# Mutating a nanobody against a gammaproteobacterial nuclease

Target, a nuclease from Gammaproteobacteria: MKVAGIKIFLGSLLLVSNIANADFVARVIGVTDGDTITVLDRSNNQIKVRLADIDAPEKSQPFGAKAKQALSDLTFNRNVYIQEKGYDKYHRLIGTVLVGVDPINRIMVKNGMAWAFREYLDDPIMLDLESYARKNKIGLWQDAKPVYPSMWRKNQSQ

Starting nanobody, numbered sequentially along its chain: QVQLQESGGGLVQAGGSLRLSCAASERISSFKAMGWFRQAPGREREFLAQIFLRTGVTYYAESVKDRTTISRDNAKNTVYLEMNNLNADDTGIYFCAASRTGSLSYSDDYDYWGQGTQVTVSS

Folding the sequences together gives this model.
Amino acid sequence: MKVAGIKIFLGSLLLVSNIANADFVARVIGVTDGDTITVLDRSNNQIKVRLADIDAPEKSQPFGAKAKQALSDLTFNRNVYIQEKGYDKYHRLIGTVLVGVDPINRIMVKNGMAWAFREYLDDPIMLDLESYARKNKIGLWQDAKPVYPSMWRKNQSQ
Amino acid sequence: QVQLQESGGGLVQAGGSLRLSCAASERISSFKAMGWFRQAPGREREFLAQIFLRTGVTYYAESVKDRTTISRDNAKNTVYLEMNNLNADDTGIYFCAASRTGSLSYSDDYDYWGQGTQVTVSS
């Protein structure tokens, strides 16, 4: 690894560190499903954001329409604070989305509108919130045998 | 004309519980959200809890979330607030509110308000 020369390091490191993983405010202009929104930033760029740490039922999956409606109720036409977590292979920004003090990501799981997304789970409280919703049969947990979205996707591709 | 009527207030001992009702003059399914607020003497109105009526999604203020439940009964056009382990800071006027446009926790986003019911927590 190059130590990025001190003068390049000072200038380049400052520029790089100021650009990476910045939080920003944007207005929600669309909701695709229970874990994907489209926002308009202050420069009028449209950015597709996937909610970090959750996996909502697919649109065609049971409870998918309710999960989408729940995310819309919480976010649509609101200014949201987005904490960037990176990008996925589909060019979507992965983020934690806040209205007020609570992440919408956590609200979705606690209300049984999404699973905690175990493969890439970053927020340690998410499994506790999912357990709470399951124990109290909230949202999708009213179904005796809810199907994890990744399994639903595999079953539909056959 | 939408009317919201709170009931169930009164004097409660510290450590006790309250259960408030808010009866609406029309079907509560016509609203996007209903919620509860309170106002203590000399303080601004404080959000407590909200329910989105189509999905049943609930949202709570951080200060009360561990001891508070909002629920609904569509057949009775009524929304309820239950709060446990009351203390003196819970004294105030409790308001029911409803919105057709829906939003989180902001009083300005609620179109209809009840008259309020007094809750007083004694030692």
């Amino acid at each position: 690894m190059k130590v990025a020369g001190i003068k390049i390091f000072l200038g380049s490191l400052l520029l790089v560190s100021n650009i990476a993983n910045a939080d920003f405010v944007a207005r929600v202009i669309g909701v695709t499903d229970g874990d994907t929104i489209t926002v308009l930033d202050r420069s009028n760029n449209q950015i597709k954001v996937r909610l970090a740490d959750i996996d909502a039922p697919e649109k065609s999956q049971p409870f998918g329409a309710k999960a989408k409606q729940a995310l819309s109720d919480l976010t649509f036409n609101r200014n949201v604070y987005i904490q960037e977590k990176g990008y996925d292979k589909y060019h979507r920004l992965i983020g934690t989305v806040l209205v007020g003090v609570d992440p919408i990501n956590r609200i979705m799981v606690k209300n049984g509108m999404a699973w905690a997304f175990r493969e890439y789970l970053d927020d340690p409280i998410m499994l506790d919130l999912e357990s709470y919703a399951r124990k109290n049969k909230i949202g999708l947990w009213q179904d005796a045998k809810p199907v994890y979205p990744s399994m639903w996707r595999k079953n539909q591709s056959q | 004309q939408v009317q919201l009527q709170e009931s169930g207030g009164g004097l409660v001992q510290a450590g006790g519980s309250l259960r408030l009702s808010c009866a609406a003059s029309e079907r509560i399914s016509s609203f996007k959200a209903m919620g509860w607020f309170r106002q203590a003497p000399g303080r601004e109105r404080e959000f407590l809890a909200q329910i989105f009526l189509r999905t049943g999604v609930t949202y709570y203020a951080e200060s009360v979330k561990d001891r508070t439940t909002i629920s609904r009964d569509n057949a009775k056009n009524t929304v309820y607030l239950e709060m446990n382990n009351l203390n003196a800071d819970d004294t105030g006027i409790y308001f029911c509110a409803a919105s057709r446009t829906g939003s989180l926790s902001y009083s300005d986003d609620y179109d209809y308000w009840g008259q309020g019911t007094q809750v007083t927590v004694s030692s």

All structures and binding changes described here are computed predictions, not measurements.

## 1. Tyr59 to Phe

The binder's Tyr59, in CDR2, rests against the target's Asp102 and Ile107, and Phe removes its hydroxyl. The predicted effect on binding is unfavorable. The mutant cannot be placed reliably on the target, so contacts offer no explanation. The starting design remains the baseline.

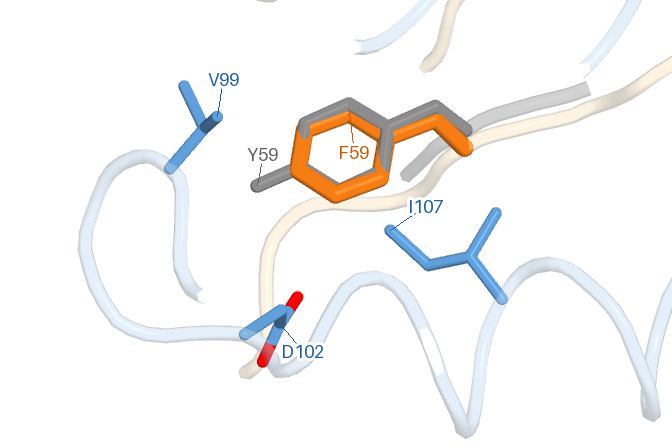
Tyr59 to Phe, with the old side chain gray, the new one orange, and target residues Val99, Asp102 and Ile107 blue. Only one of the repeated predictions is pictured each time, with dashes for its possible hydrogen bonds; a bond that most other predictions lack is treated as absent in the text.

## 2. Phe52 to Ile

Phe52, also in CDR2, lies against the target's helical residues Asp73 and Leu74. Per the model, Ile here probably impairs recognition severely. No dependable complex emerges; a branched side chain may be a poor substitute for the flat ring.

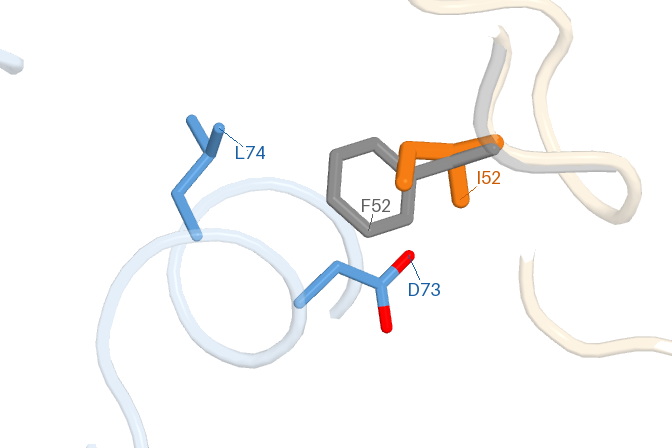
Phe52 to Ile, overlaid on the baseline pose, with target Asp73 and Leu74.

## 3. Gly102 to Gln

The binder's Gly102, in CDR3, has no lasting contact with the target. Put simply, Gln is predicted to make the nanobody stick far less tightly. Its placement becomes uncertain, perhaps because the loop needs glycine's small size or backbone freedom.

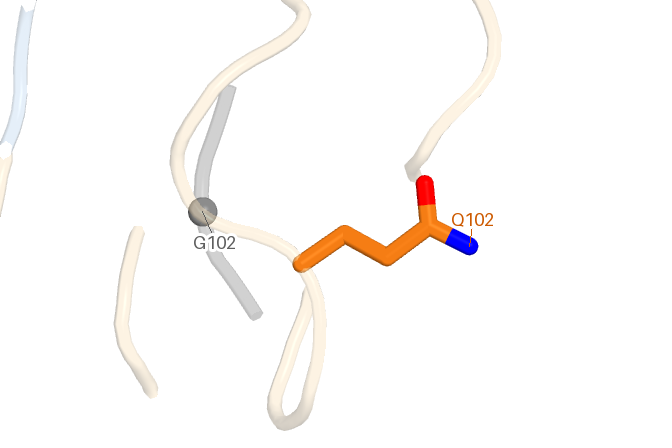
Gly102 to Gln, with no target residue near enough to draw.

## 4. Val57 to Leu

Val57 in CDR2 touches the target's Asn111 and Met113, and Leu adds one carbon. The computed effect on binding is strongly unfavorable. The model finds no convincing arrangement, and one possibility is that the longer side chain does not fit.

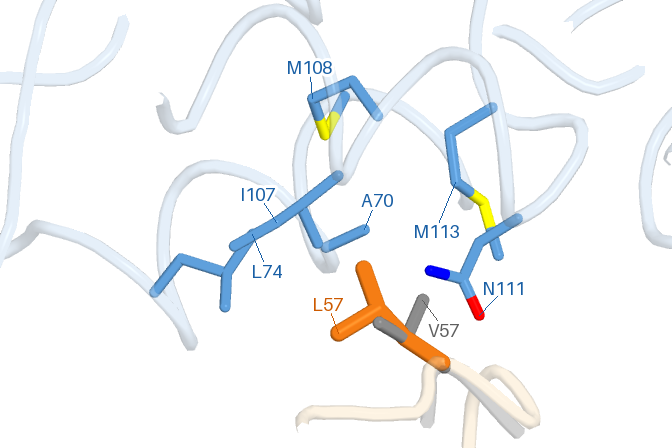
Val57 to Leu, with target Ala70, Leu74, Ile107, Met108, Asn111 and Met113.

## 5. Tyr106 to Val

Tyr106 in CDR3 makes no consistent target contact. According to the model, Val probably enhances recognition. It makes no consistent contact either, so the gain may be indirect, through loop shape. This mutant becomes the baseline.

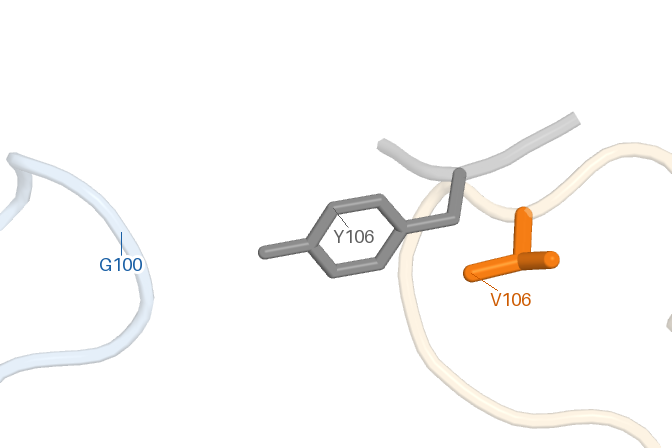
Tyr106 to Val, with target Gly100.

## 6. Phe52 to Met

Flexible Met replaces the binder's ring against target Asp73 and Leu74. In short, the mutant is expected to hold the target much more weakly, and it has no trustworthy bound position. Since Ile and Met are both hydrophobic, this site seems to need aromatic shape as well.

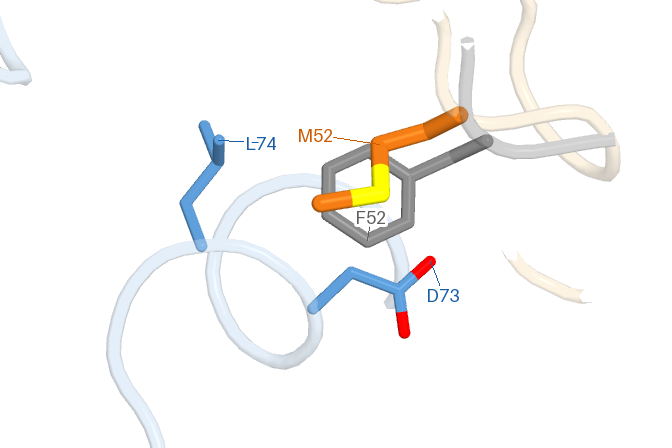
Phe52 to Met, with target Asp73 and Leu74.

## 7. Thr55 to Asp

Thr55 in CDR2 sits against Gln69 and Ala70 on a target helix. The predicted effect of Asp is highly unfavorable. There is no reliable complex to inspect, but repulsion from the target's nearby Asp73 is a plausible cause.

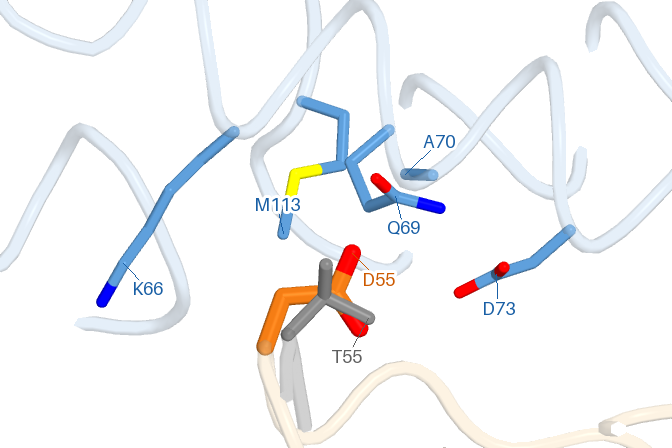
Thr55 to Asp, overlaid on the baseline pose, with target Lys66, Gln69, Ala70 and Asp73.

## 8. Thr55 to His

The same binder threonine, beside target Gln69 and Ala70, now becomes a larger polar ring. Per the model, this probably impairs recognition. His keeps both contacts, reaches target Lys66 and hydrogen bonds to Asp73. These additions do not explain the loss, though the ring's bulk may carry a cost.

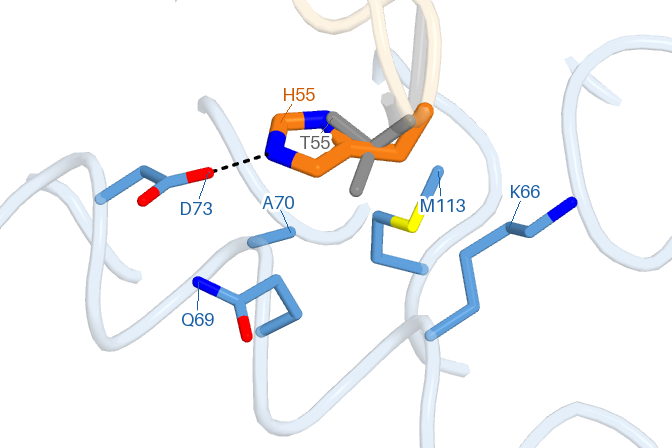
Thr55 to His, with target Lys66, Gln69, Ala70 and Asp73.

## 9. Val57 to Pro

Pro replaces the binder valine that meets target Asn111 and Met113. Put simply, the modelled grip is far weaker, and the nanobody's position is unresolved. Proline restricts the backbone and lacks an amide hydrogen, so it may distort a site that valine fits closely.

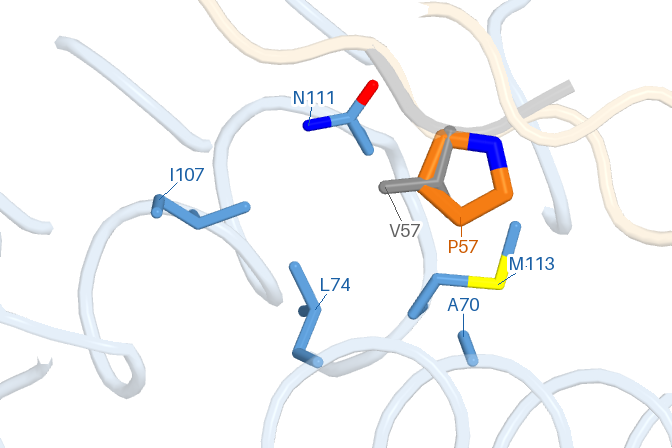
Val57 to Pro, overlaid on the baseline pose, with target Ala70, Asn111 and Met113.

## 10. Tyr59 to Leu

In the current baseline, the binder's Tyr59 touches target Asp102 and Ile107 and also hydrogen bonds to Asp102. The predicted effect of Leu is roughly neutral. Leu loses Asp102, keeps Ile107 and picks up target Leu74, so hydrophobic packing may offset the lost bond. The baseline keeps Tyr.

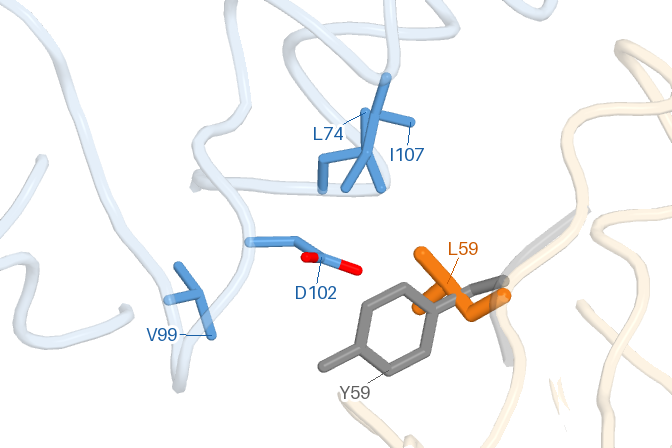
Tyr59 to Leu, with target Leu74, Val99, Asp102 and Ile107.

## 11. Tyr59 to Phe, alongside Val106

Phe again replaces the binder's Tyr59, whose hold on target Asp102 and Ile107 now includes the hydrogen bond to Asp102. The model suggests that recognition is greatly impaired, and it gives no credible docking arrangement. Phe may forfeit the bond without being able to repack as Leu does.

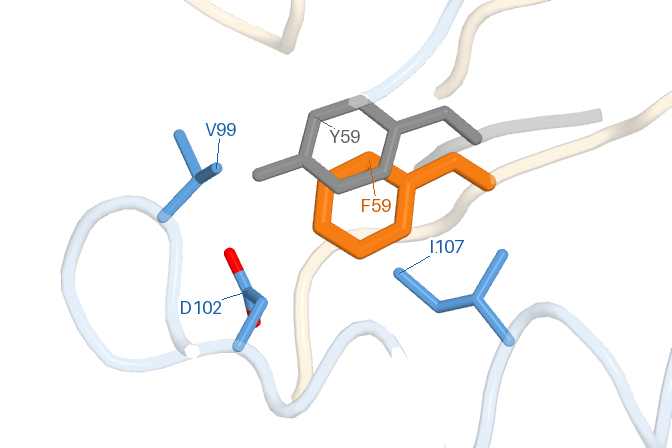
Tyr59 to Phe, with target Val99, Asp102 and Ile107.

## 12. Thr55 to Ser

Ser trims a methyl group from the binder's Thr55, which contacts target Gln69 and Ala70. In plain terms, the nanobody is predicted to stick more tightly. Ser keeps both contacts and hydrogen bonds to target Asp73, while binder Val57 gains contact with Ala70. His also bonds to Asp73, so the advantage probably lies in doing so with a small side chain. Ser55 joins Val106 in the baseline.

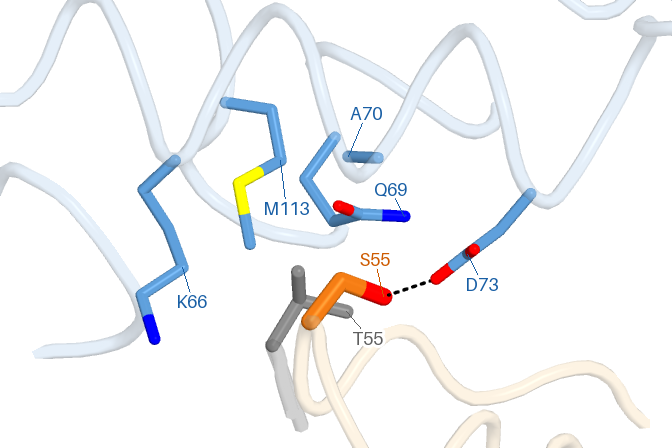
Thr55 to Ser, with target Gln69, Ala70 and Asp73.

## 13. Ser103 to Gly

Ser103 in CDR3 hydrogen bonds to Arg78 on a target strand, and Gly removes its side chain. The computed effect on binding is strongly favorable.

Gly only grazes Arg78, and binder Ser55 loses target Gln69. However, binder Tyr59 reaches target Pro103, while target Asp102 gains packing from binder Leu104 and a backbone hydrogen bond with binder Ser105. Glycine's flexibility probably lets CDR3 settle against this target loop. Gly103 is carried into the baseline.

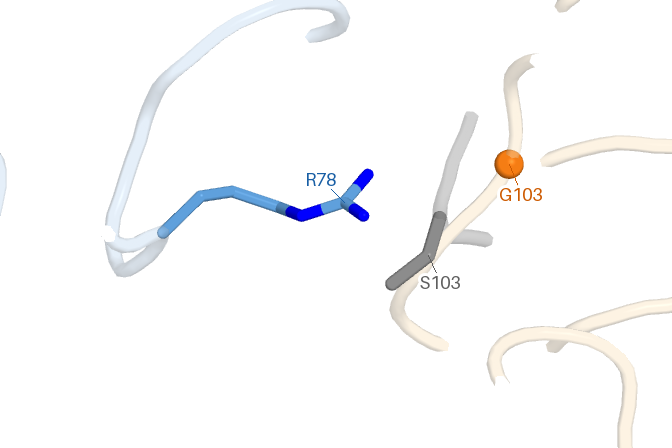
Ser103 to Gly, with target Arg78.

## 14. Tyr59 to Thr

The binder's Tyr59 now spans target Asp102, Pro103 and Ile107, still hydrogen bonding to Asp102. Per the model, Thr probably impairs recognition sharply. It retains only Ile107. Binder Leu104 and Ser105 also lose Asp102, and Leu104 trades target Leu74 for Arg78. Thr has a hydroxyl but apparently lacks the reach to use it here.

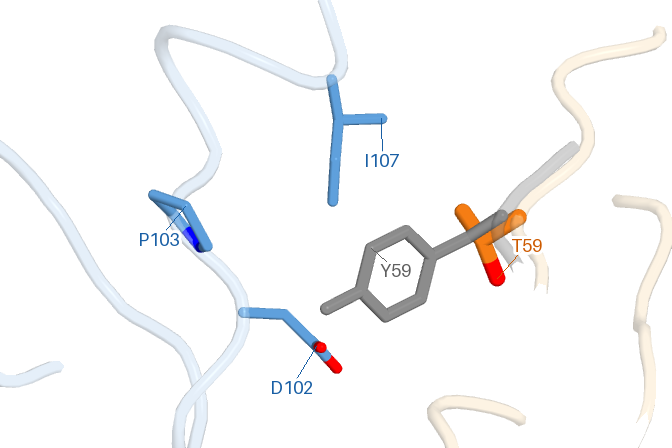
Tyr59 to Thr, with target Asp102, Pro103 and Ile107.

## 15. Lys32 to Leu

Lys32 in CDR1 lies against the target's Asp73 and hydrogen bonds to its backbone. Put simply, Leu is expected to loosen binding greatly. It still touches Asp73 but cannot make the bond, and binder Arg54 and Tyr59 lose their packing against target Gln69 and Pro103, respectively. The lysine's amino group likely helps position the nanobody.

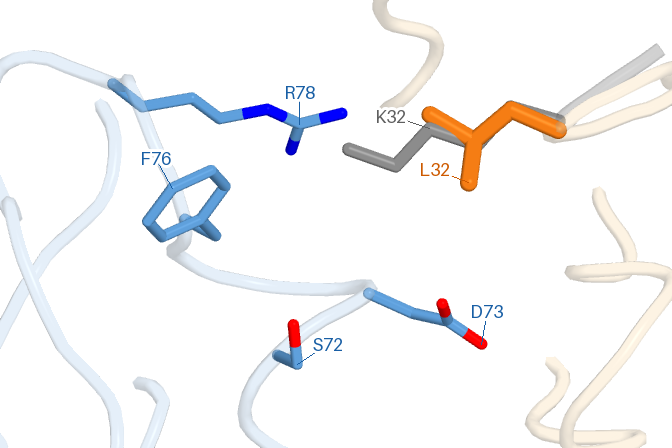
Lys32 to Leu, with target Ser72, Asp73, Phe76 and Arg78.

## 16. Tyr59 to Met

Met replaces the binder tyrosine that bonds to target Asp102 and covers Pro103 and Ile107. The predicted effect is strongly unfavorable. Met touches only Ile107, binder Leu104 and Ser105 let go of Asp102, and binder Lys32 loses its bond to target Asp73. New contacts with target Lys66, Gln69 and Arg78 suggest a shift away from the Asp102 loop.

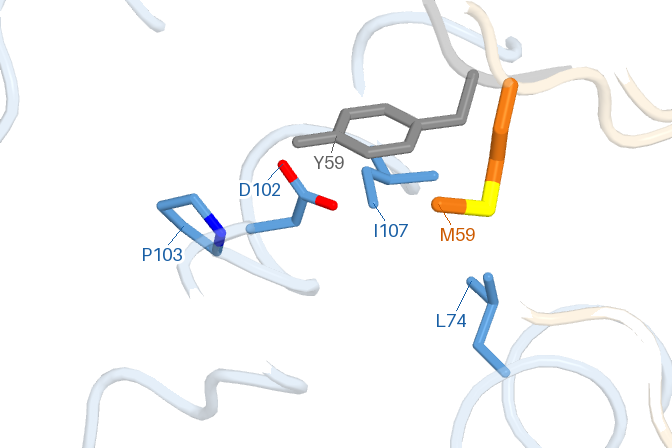
Tyr59 to Met, with target Leu74, Asp102, Pro103 and Ile107.

## 17. Gly102 to Ala

The binder's Gly102 now brushes target Arg78, and Ala adds a methyl group. According to the model, this probably impairs recognition. Ala only skims target Asp73 and Arg78. CDR2 gains contacts with target Lys66, Gln69 and Leu74, but the contacts with Asp102 and Pro103 that arrived with Gly103 disappear. As with Gln, a side chain here may disturb the shape of CDR3, and the baseline keeps Gly.

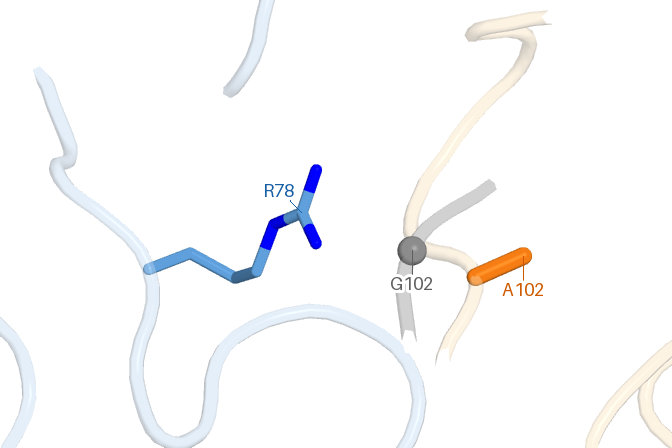
Gly102 to Ala, with target Arg78.

## What this target wants from a binder

The best design combines Tyr106 to Val, Thr55 to Ser and Ser103 to Gly. Its interface is confidently modelled, and its predicted binding is far better than that of the starting design.

Final sequence: QVQLQESGGGLVQAGGSLRLSCAASERISSFKAMGWFRQAPGREREFLAQIFLRSGVTYYAESVKDRTTISRDNAKNTVYLEMNNLNADDTGIYFCAASRTGGLSVSDDYDYWGQGTQVTVSS

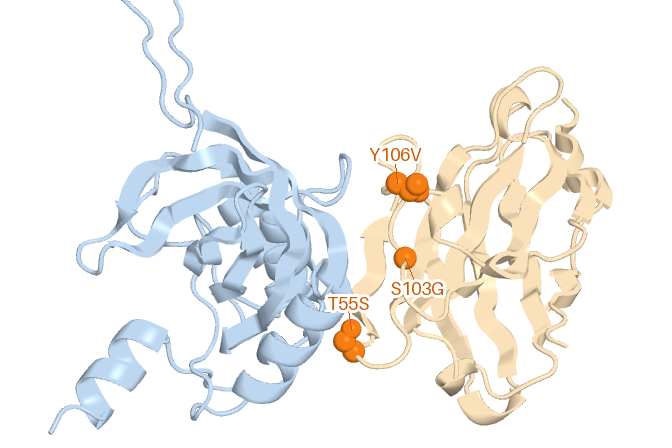
The final complex, with the target pale blue, the binder pale orange and the side chains that differ from the start as orange spheres.

The predictions favor a binder that holds both the target helix around Asp73 and the target loop around Asp102. At the helix, they favor binder Lys32 for its hydrogen bond, aromatic Phe52 for packing, and small, polar Ser55. Compact Val57 fits among target Ala70, Asn111 and Met113. Binder Arg54 and Thr58 hydrogen bond to target Gln69 and Asn111, respectively, though neither is tested by mutation.

At the loop, the predictions favor binder Tyr59, which combines reach with a hydroxyl; Leu matches it only in the earlier baseline where it is tried. In CDR3 they favor Val106, for no evident contact reason, and glycines at 102 and 103, which appear to let Leu104 and Ser105 engage target Asp102. Binder Asp109, also untested, forms a salt bridge with target Arg78.

The predictions argue against negative charge or bulk at binder position 55, Leu or Pro at 57, a side chain at 102, and Phe, Thr or Met at 59. They also argue against giving up the ring at 52 or the amino group at 32.